Engineer: The target is a beta/gamma crystallin 'Greek key' domain-containing protein from Aspergillus.

Target sequence: MRLALSFAASALLVTLTAAAPQAQPAPKVTIYNKGEYKGEQVTFAAKGECKSIAPRIESISIPGKSDVWCQVFNNRECQGEGGRVIVDSVAQFSVEEVYPAVICNVFRD

Starting minibinder: HLSKKTKKLLKKIKKIFKKKLKKMSPSLAKRVIRRLEKMVESGEIDLEVYEDDLSDEEIEEVAMEVLAFIFTNQ

The predicted pose of the binder on its target:
């Protein structure tokens, strides 16, 4: 396809090629209702959606070498000010940490 | 513009960010620290409100609060 570049004297006529819509899918996070990544699990893309598990999140798996961050919430609706921000997998939340829900995003900047 | 105490606090916050983020993604740590610098420069983050004599534990709490602010205000 090297020849496609040779006519580009006014090549800023970027055709509306669909190249941008093929962006990489968001990394996936998994939350668990038991420690050490056990029990029931919910896997979801880090797209800013409120995700929950009963009775609470006991562990979270975040993919390594990702720009994913998560915030946990003390309610299932992810309302109000959230709890702590998670930037790495958590093998076990303490018994005092009762977070039924989480929102995860990819850092953009 | 920044007071001497605030420059010291900022330096300590950057160190904590490196510690918390570099294991997951060294490029993330650099980008978040650059964002912190921009937000302090613009006044979106005001570090002058903190006391002079924060303990190491208190500084870590401030750093984590600031990190959460950066992430939630993209």
């Amino acid at each position: 396809m090297r020849l496609a570049l040779s006519f580009a004297a006014s090549a800023l006529l970027v055709t509306l090629t669909a190249a941008a819509p093929q962006a990489q899918p968001a990394p996936k996070v998994t939350i668990y209702n038991k420690g050490e990544y056990k029990g029931e699990q919910v896997t979801f893309a880090a797209k800013g959606e409120c995700k929950s598990i009963a009775p609470r999140i006991e562990s979270i798996s975040i993919p390594g070498k990702s720009d994913v961050w998560c915030q946990v919430f003390n309610n299932r609706e992810c309302q109000g000010e959230g709890g702590r921000v998670i930037v790495d997998s958590v093998a076990q939340f303490s018994v005092e940490e009762v977070y039924p829900a989480v929102i995860c995003n990819v850092f953009r900047d | 513009h920044l007071s001497k105490k605030t420059k010291k606090l900022l330096k300590k916050i950057k160190k904590i960010f490196k510690k918390k983020l570099k294991k997951m993604s060294p490029s993330l740590a650099k980008r978040v620290i650059r964002r912190l610098e921009k937000m302090v420069e613009s006044g979106e983050i005001d570090l002058e409100v903190y006391e002079d004599d924060l303990s190491d534990e208190e500084i870590e709490e401030v750093a984590m609060e600031v990190l959460a602010f950066i992430f939630t205000n993209q």

All structures and binding effects here are computed predictions, so experiments might show otherwise.

The first round pairs R35H with F71L. Binder R35 in helix 2 grazes target F107 and D109, while F71 in helix 3 rests on target W69, V85, V87 and F107. What does the pair do to the strength of the complex?

Analyst: Nothing notable is predicted, so the start remains the working design. H35 settles against target F107, and L71 keeps the old contacts except V87. An aromatic ring at 71 seems dispensable.

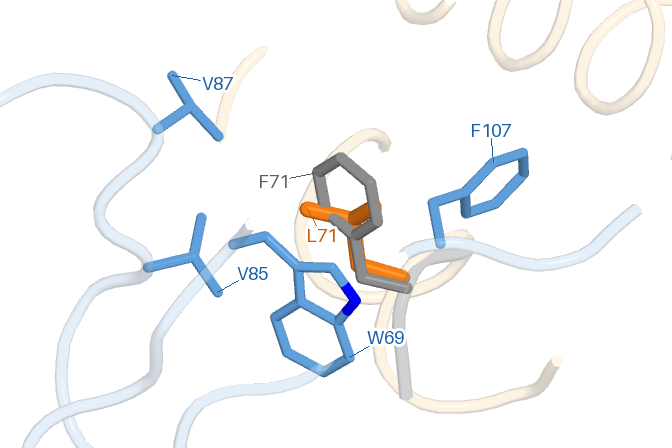
Binder F71L, with the old side chain gray, the new one orange, and target W69, V85, V87 and F107 blue. Dashes in these pictures mark polar contacts in a single prediction; the text goes by what most predictions agree on, which may be fewer bonds.

Engineer: Binder R31 in helix 2 forms a salt bridge with target D67 and leans on F107. With R31A, does the binder become less sticky?

Analyst: Yes, far less sticky in the prediction, and the mutation is dropped. No reliable bound arrangement emerges. Alanine has neither the charge nor the reach for those contacts, which suggests that arginine is an anchor.

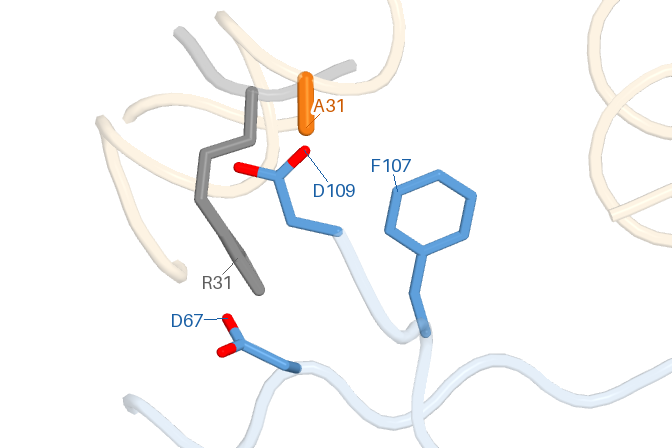
Binder R31A with target D67, F107 and D109.

Engineer: Binder loop residue M24 touches target I62 and D88, and its backbone hydrogen-bonds to that of K65. If I introduce M24F, plus F71L at the target's W69 patch, does binding go down?

Analyst: Yes, predicted binding drops, so neither is kept. F24 adds target P63, G64 and V87, L71 loses V87, and binder S27 and F28's predecessor, leucine, gain hydrogen bonds to target D67. These gains don't explain the decline. Since F71L was tolerated earlier, a poorly fitting ring at 24 is a plausible suspect.

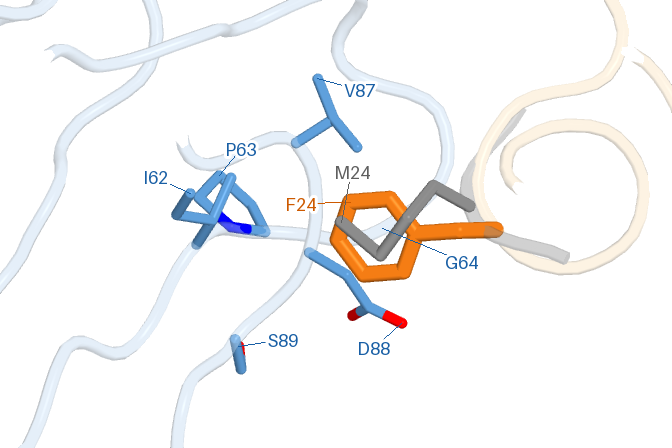
Binder M24F near target I62, P63, G64, V87 and D88, with the old binder laid onto the new pose.

Engineer: What would you expect from F71R alone, replacing the binder ring that lies on target W69, V85, V87 and F107?

Analyst: Expect weaker binding, likely, so F71 stays. The binder shifts, with R71 lying along target W69, C70 and Q71 and hydrogen-bonding to target Q71 and N105. Binder A68 and T72 lose their packing. The long, charged side chain may reach polar partners at its neighbors' expense.

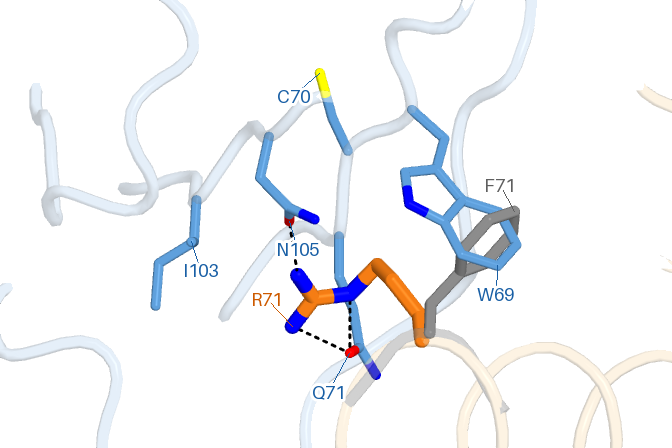
Binder F71R near target W69, C70, Q71 and N105, with the old binder laid onto the new pose.

Engineer: Binder I70 in helix 3 and terminal Q74 both touch target F107, and Q74 hydrogen-bonds to target R108's backbone. What do I70M and Q74F do to the complex?

Analyst: They are predicted to weaken it and are set aside. M70 only brushes target W69, while F74 sits on W69 and N105. Both leave target F107, as does binder F71. Uncovering that ring may be the cost, though neither mutation can be singled out.

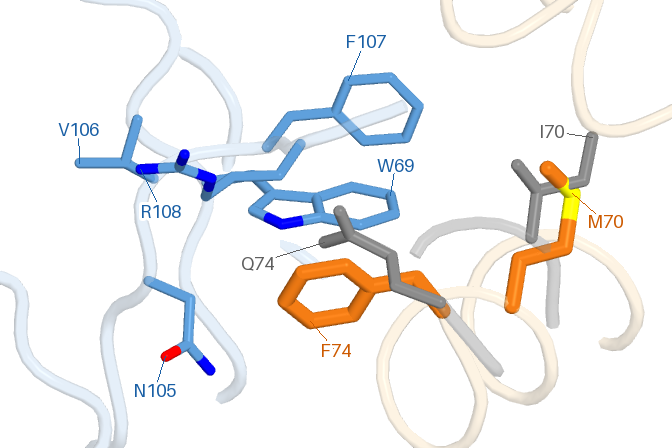
Binder Q74F and I70M with target W69, N105, F107 and R108.

Engineer: Binder L28 in helix 2 contacts target D67 and F107, and T72 in helix 3 contacts target W69. With L28M and T72R, is the binder less sticky?

Analyst: No, it is modelled as about equally sticky, and the working design stands. M28 keeps leucine's partners, R72 only skims W69, and binder Q74 gains a hydrogen bond to target V106's backbone. Methionine looks like a fair hydrophobic substitute.

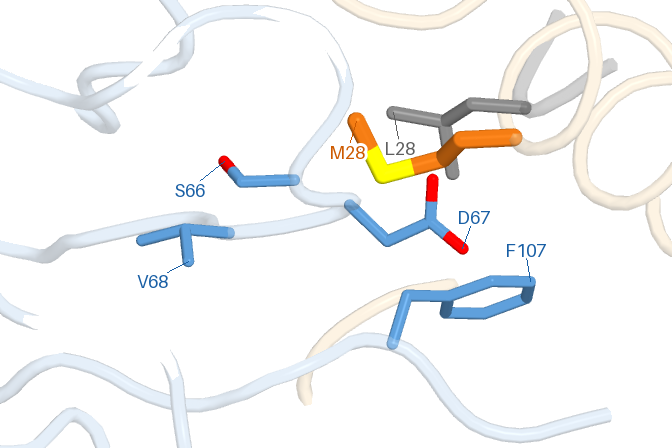
Binder L28M with target S66, D67, V68 and F107.

Engineer: So if I introduce M24F, where methionine meets target I62 and D88, and F71T, where phenylalanine covers the target's W69 patch, does binding go down?

Analyst: Yes, it drops sharply in the prediction, and both are discarded. The binder can't be placed with confidence. This fares worse than M24F with F71L, perhaps because small, polar threonine offers too little packing when the loop is also disturbed.

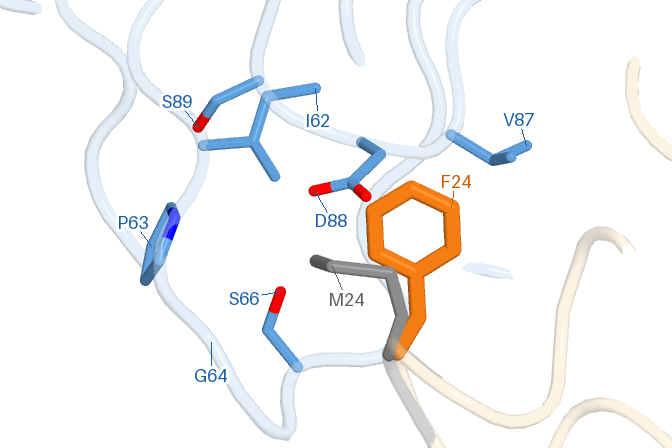
Binder M24F near target I62, S66, V87 and D88, with the variant laid onto the earlier pose.

Engineer: Binder K20 in helix 1 just reaches target V87, and R35 lies at the edge of target F107 and D109. What would you expect from K20R with R35Y?

Analyst: Expect weaker binding, probably, so neither carries forward. R20 stays peripheral, Y35 rests on target F107, and binder M24 picks up target V87. The contacts offer no clear explanation.

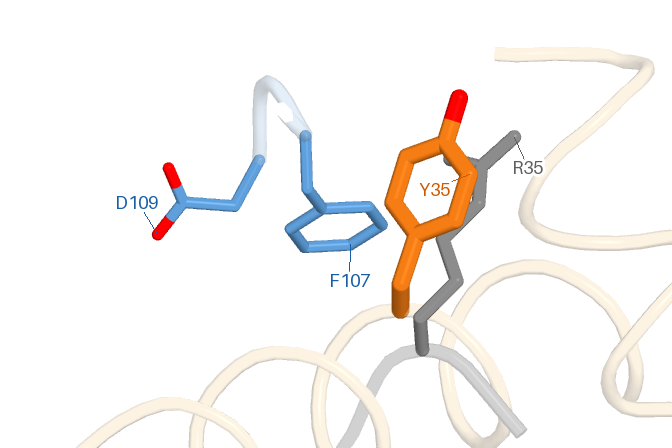
Binder R35Y with target F107 and D109.

Engineer: What do L28F and F71L do to the strength of the complex? Binder L28 touches target D67 and F107, while F71 spans target W69, V85, V87 and F107.

Analyst: They are predicted to strengthen it, and both enter the working design. F28 keeps the same partners, and L71 retains W69 and F107. Binder K23 gains a backbone hydrogen bond with target K65, binder L67 reaches target V87, and binder M24 leaves target D88. F71L brought no gain in earlier pairings, so a larger ring against F107 may be what helps, but L28F is not isolated here.

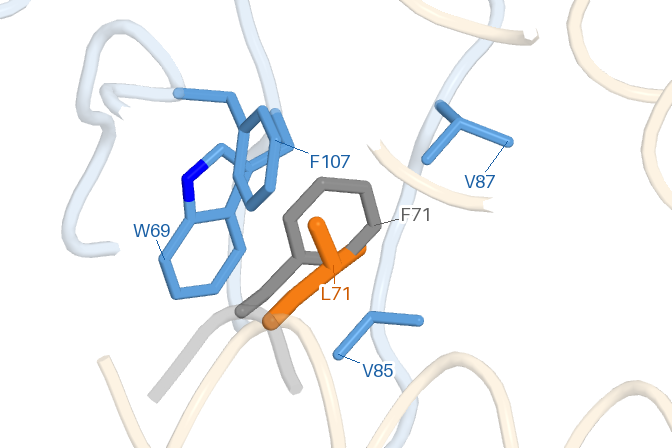
Binder F71L with target W69, V85, V87 and F107.

Engineer: Binder L21 in helix 1 sits against target V87. With L21E, does the binder become less sticky?

Analyst: Yes, less sticky by prediction, so leucine stays. E21 leaves V87 and merely grazes target K65. Binder K23 gains contact with target D88, and binder R31 a salt bridge with target D109, but these apparently don't repay the lost hydrophobic packing.

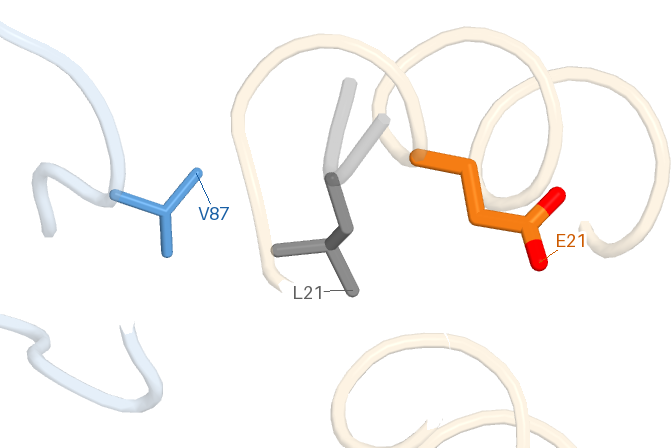
Binder L21E with target V87.

Engineer: Binder loop residue K23 bonds backbone to backbone with target K65, and L71 touches target W69 and F107. If I introduce K23Q and L71N, does binding go down?

Analyst: No, predicted binding holds steady, and the working design is unchanged. Q23 keeps that bond, hydrogen-bonds to target V87's backbone and touches D88. N71 contacts target W69 and V85, while binder A68 and T72 lose their packing. Gains and losses may cancel, or both positions may be fairly tolerant here.

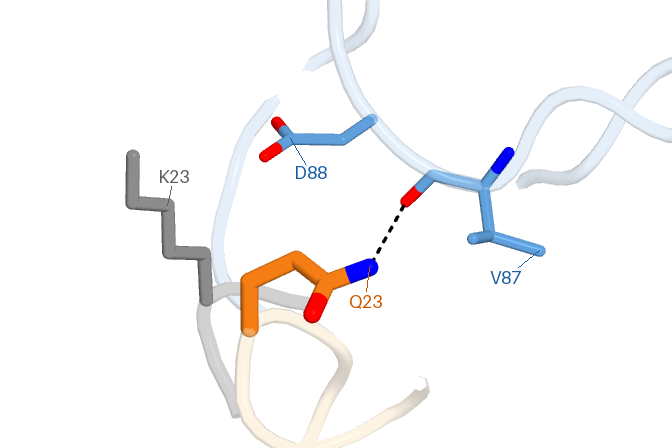
Binder K23Q with target V87 and D88.

Engineer: Binder M24 now rests on target I62, S66 and V87, and V32 in helix 2 on target F107. What would you expect from M24T with V32Q?

Analyst: Expect much weaker binding, and neither is adopted. There is no trustworthy pose to inspect. Threonine may be too short for its site, or glutamine too large and polar beside F107, but the pairing can't separate them.

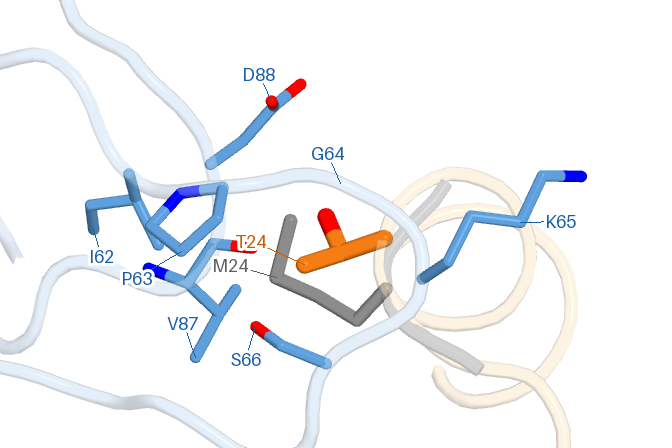
Binder M24T near target I62, S66, V87 and D88, with the variant laid onto the earlier pose.

Engineer: Binder K23 holds target K65 through its backbone, and M24 still meets target I62, S66 and V87. What do K23G and M24R do to the complex?

Analyst: They strengthen it in the prediction, and both join the working design. G23 preserves the backbone bond. R24 touches target I62, hydrogen-bonds to S66 and the backbones of P63 and V87, and forms a salt bridge with D88. Arginine probably satisfies oxygen atoms that methionine cannot. Glycine may help the loop adjust, so the credit stays with the pair.

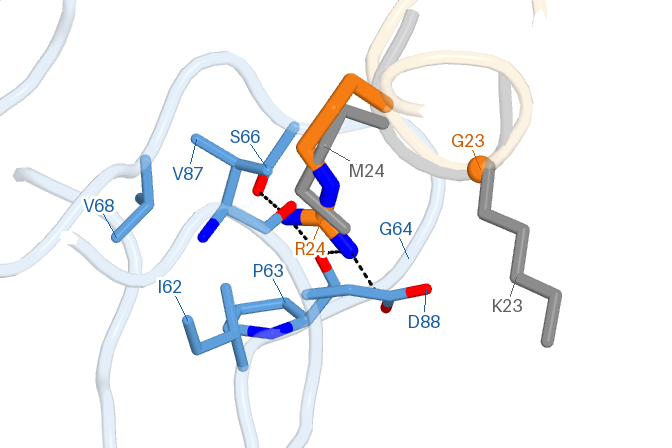
Binder M24R and K23G with target I62, P63, S66, V87 and D88.

Engineer: Binder V32 leans on target F107. With V32A alone, is the binder less sticky?

Analyst: No, it is predicted to be stickier, and A32 is carried forward. It still touches F107, while binder R24 gains packing on target V87 and a hydrogen bond to target V68's backbone. A smaller side chain may let the binder seat more snugly.

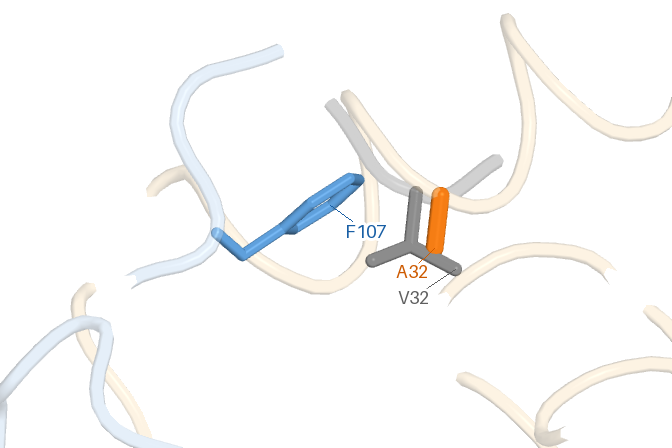
Binder V32A with target F107.

Engineer: Binder R24 now bonds to target S66, D88 and the backbones of P63, V68 and V87. If I introduce R24K, does binding go down?

Analyst: No, computed binding holds about steady, and R24 stays. K24 keeps the V68 and V87 backbone bonds and the V87 packing, without the D88 salt bridge. A slender, positive side chain reaching those backbone oxygens seems to be enough.

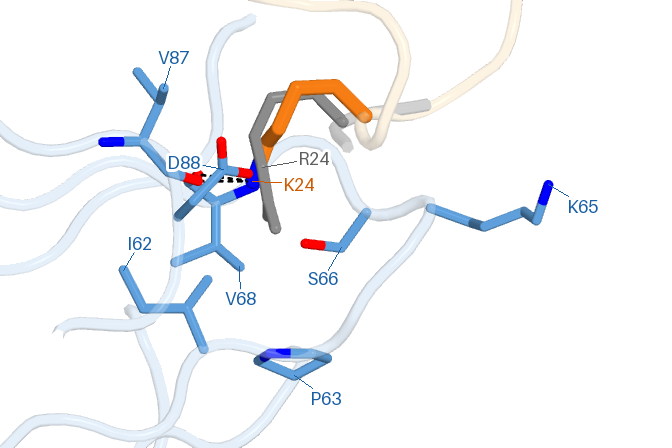
Binder R24K with target P63, S66, V68, V87 and D88.

Engineer: What would you expect if R24W replaced that same binder arginine, with its bonds to target S66, D88 and the nearby backbone?

Analyst: Expect far weaker binding, so arginine remains. W24 touches target I62, S66, D67, V87 and D88 and bonds to the S66 and V68 backbones, while binder S25 loses its packing on S66. Despite those contacts, a bulky, uncharged ring probably suits this oxygen-lined site poorly.

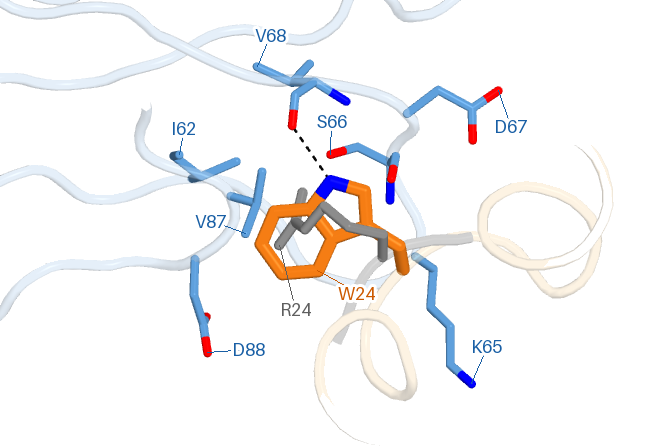
Binder R24W with target I62, S66, D67, V68, V87 and D88.

Engineer: Binder R24 reaches between target S66 and D88, and F28 lies on target D67 and F107. What do R24K and F28Y do to the strength of the complex?

Analyst: They are predicted to weaken it greatly, and neither is kept. K24 bonds to the backbones of target S66, V68 and V87, Y28 keeps phenylalanine's partners, and binder S25 loses its packing on S66. R24K alone was tolerated, which points to F28Y, at least alongside lysine. Its hydroxyl may be crowded or costly to bury, though the contacts don't establish that.

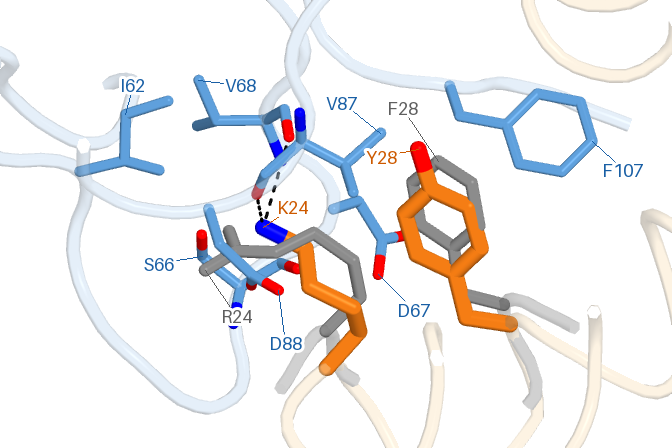
Binder R24K and F28Y with target S66, D67, V68, V87 and F107.

Engineer: Which design comes out best overall?

Analyst: The one carrying K23G, M24R, L28F, V32A and F71L. Its predicted binding is far better than the start's, with a confidently modelled interface.

Final sequence: HLSKKTKKLLKKIKKIFKKKLKGRSPSFAKRAIRRLEKMVESGEIDLEVYEDDLSDEEIEEVAMEVLAFILTNQ

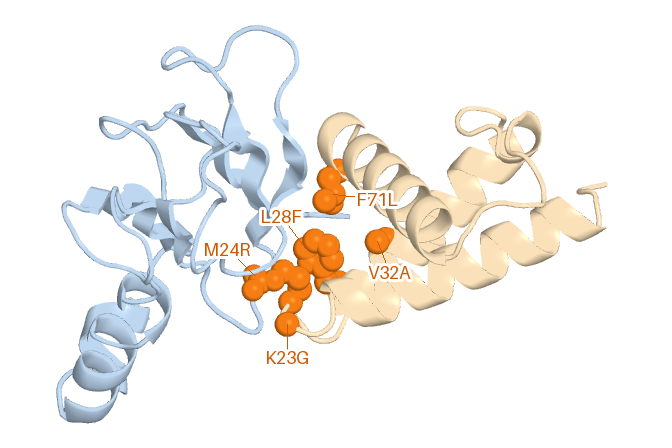
The final complex, with the target pale blue, the binder pale orange and side chains that differ from the start as orange spheres.

Engineer: What does this target want from a binder?

Analyst: The predictions favor a close fit around target F107 and D67, with phenylalanine at binder position 28, arginine at 31 for packing and a salt bridge, and small alanine at 32. In the binder loop, they favor arginine or lysine at 24, reaching the backbones of target V68 and V87. Glycine suffices at 23, whose backbone holds target K65, while binder S25 bonds to target S66 and D67.

Further packing comes from binder L21 on target V87, A68 on target V85, and L71 and T72 on target W69, with some latitude at 71 and 72.

The predictions argue against trimming binder R31 to alanine, or placing glutamate at 21, tryptophan at 24 or arginine at 71. Paired mutations also cast doubt on phenylalanine at 24, tyrosine at 28, and changes that draw the binder's tail away from target F107.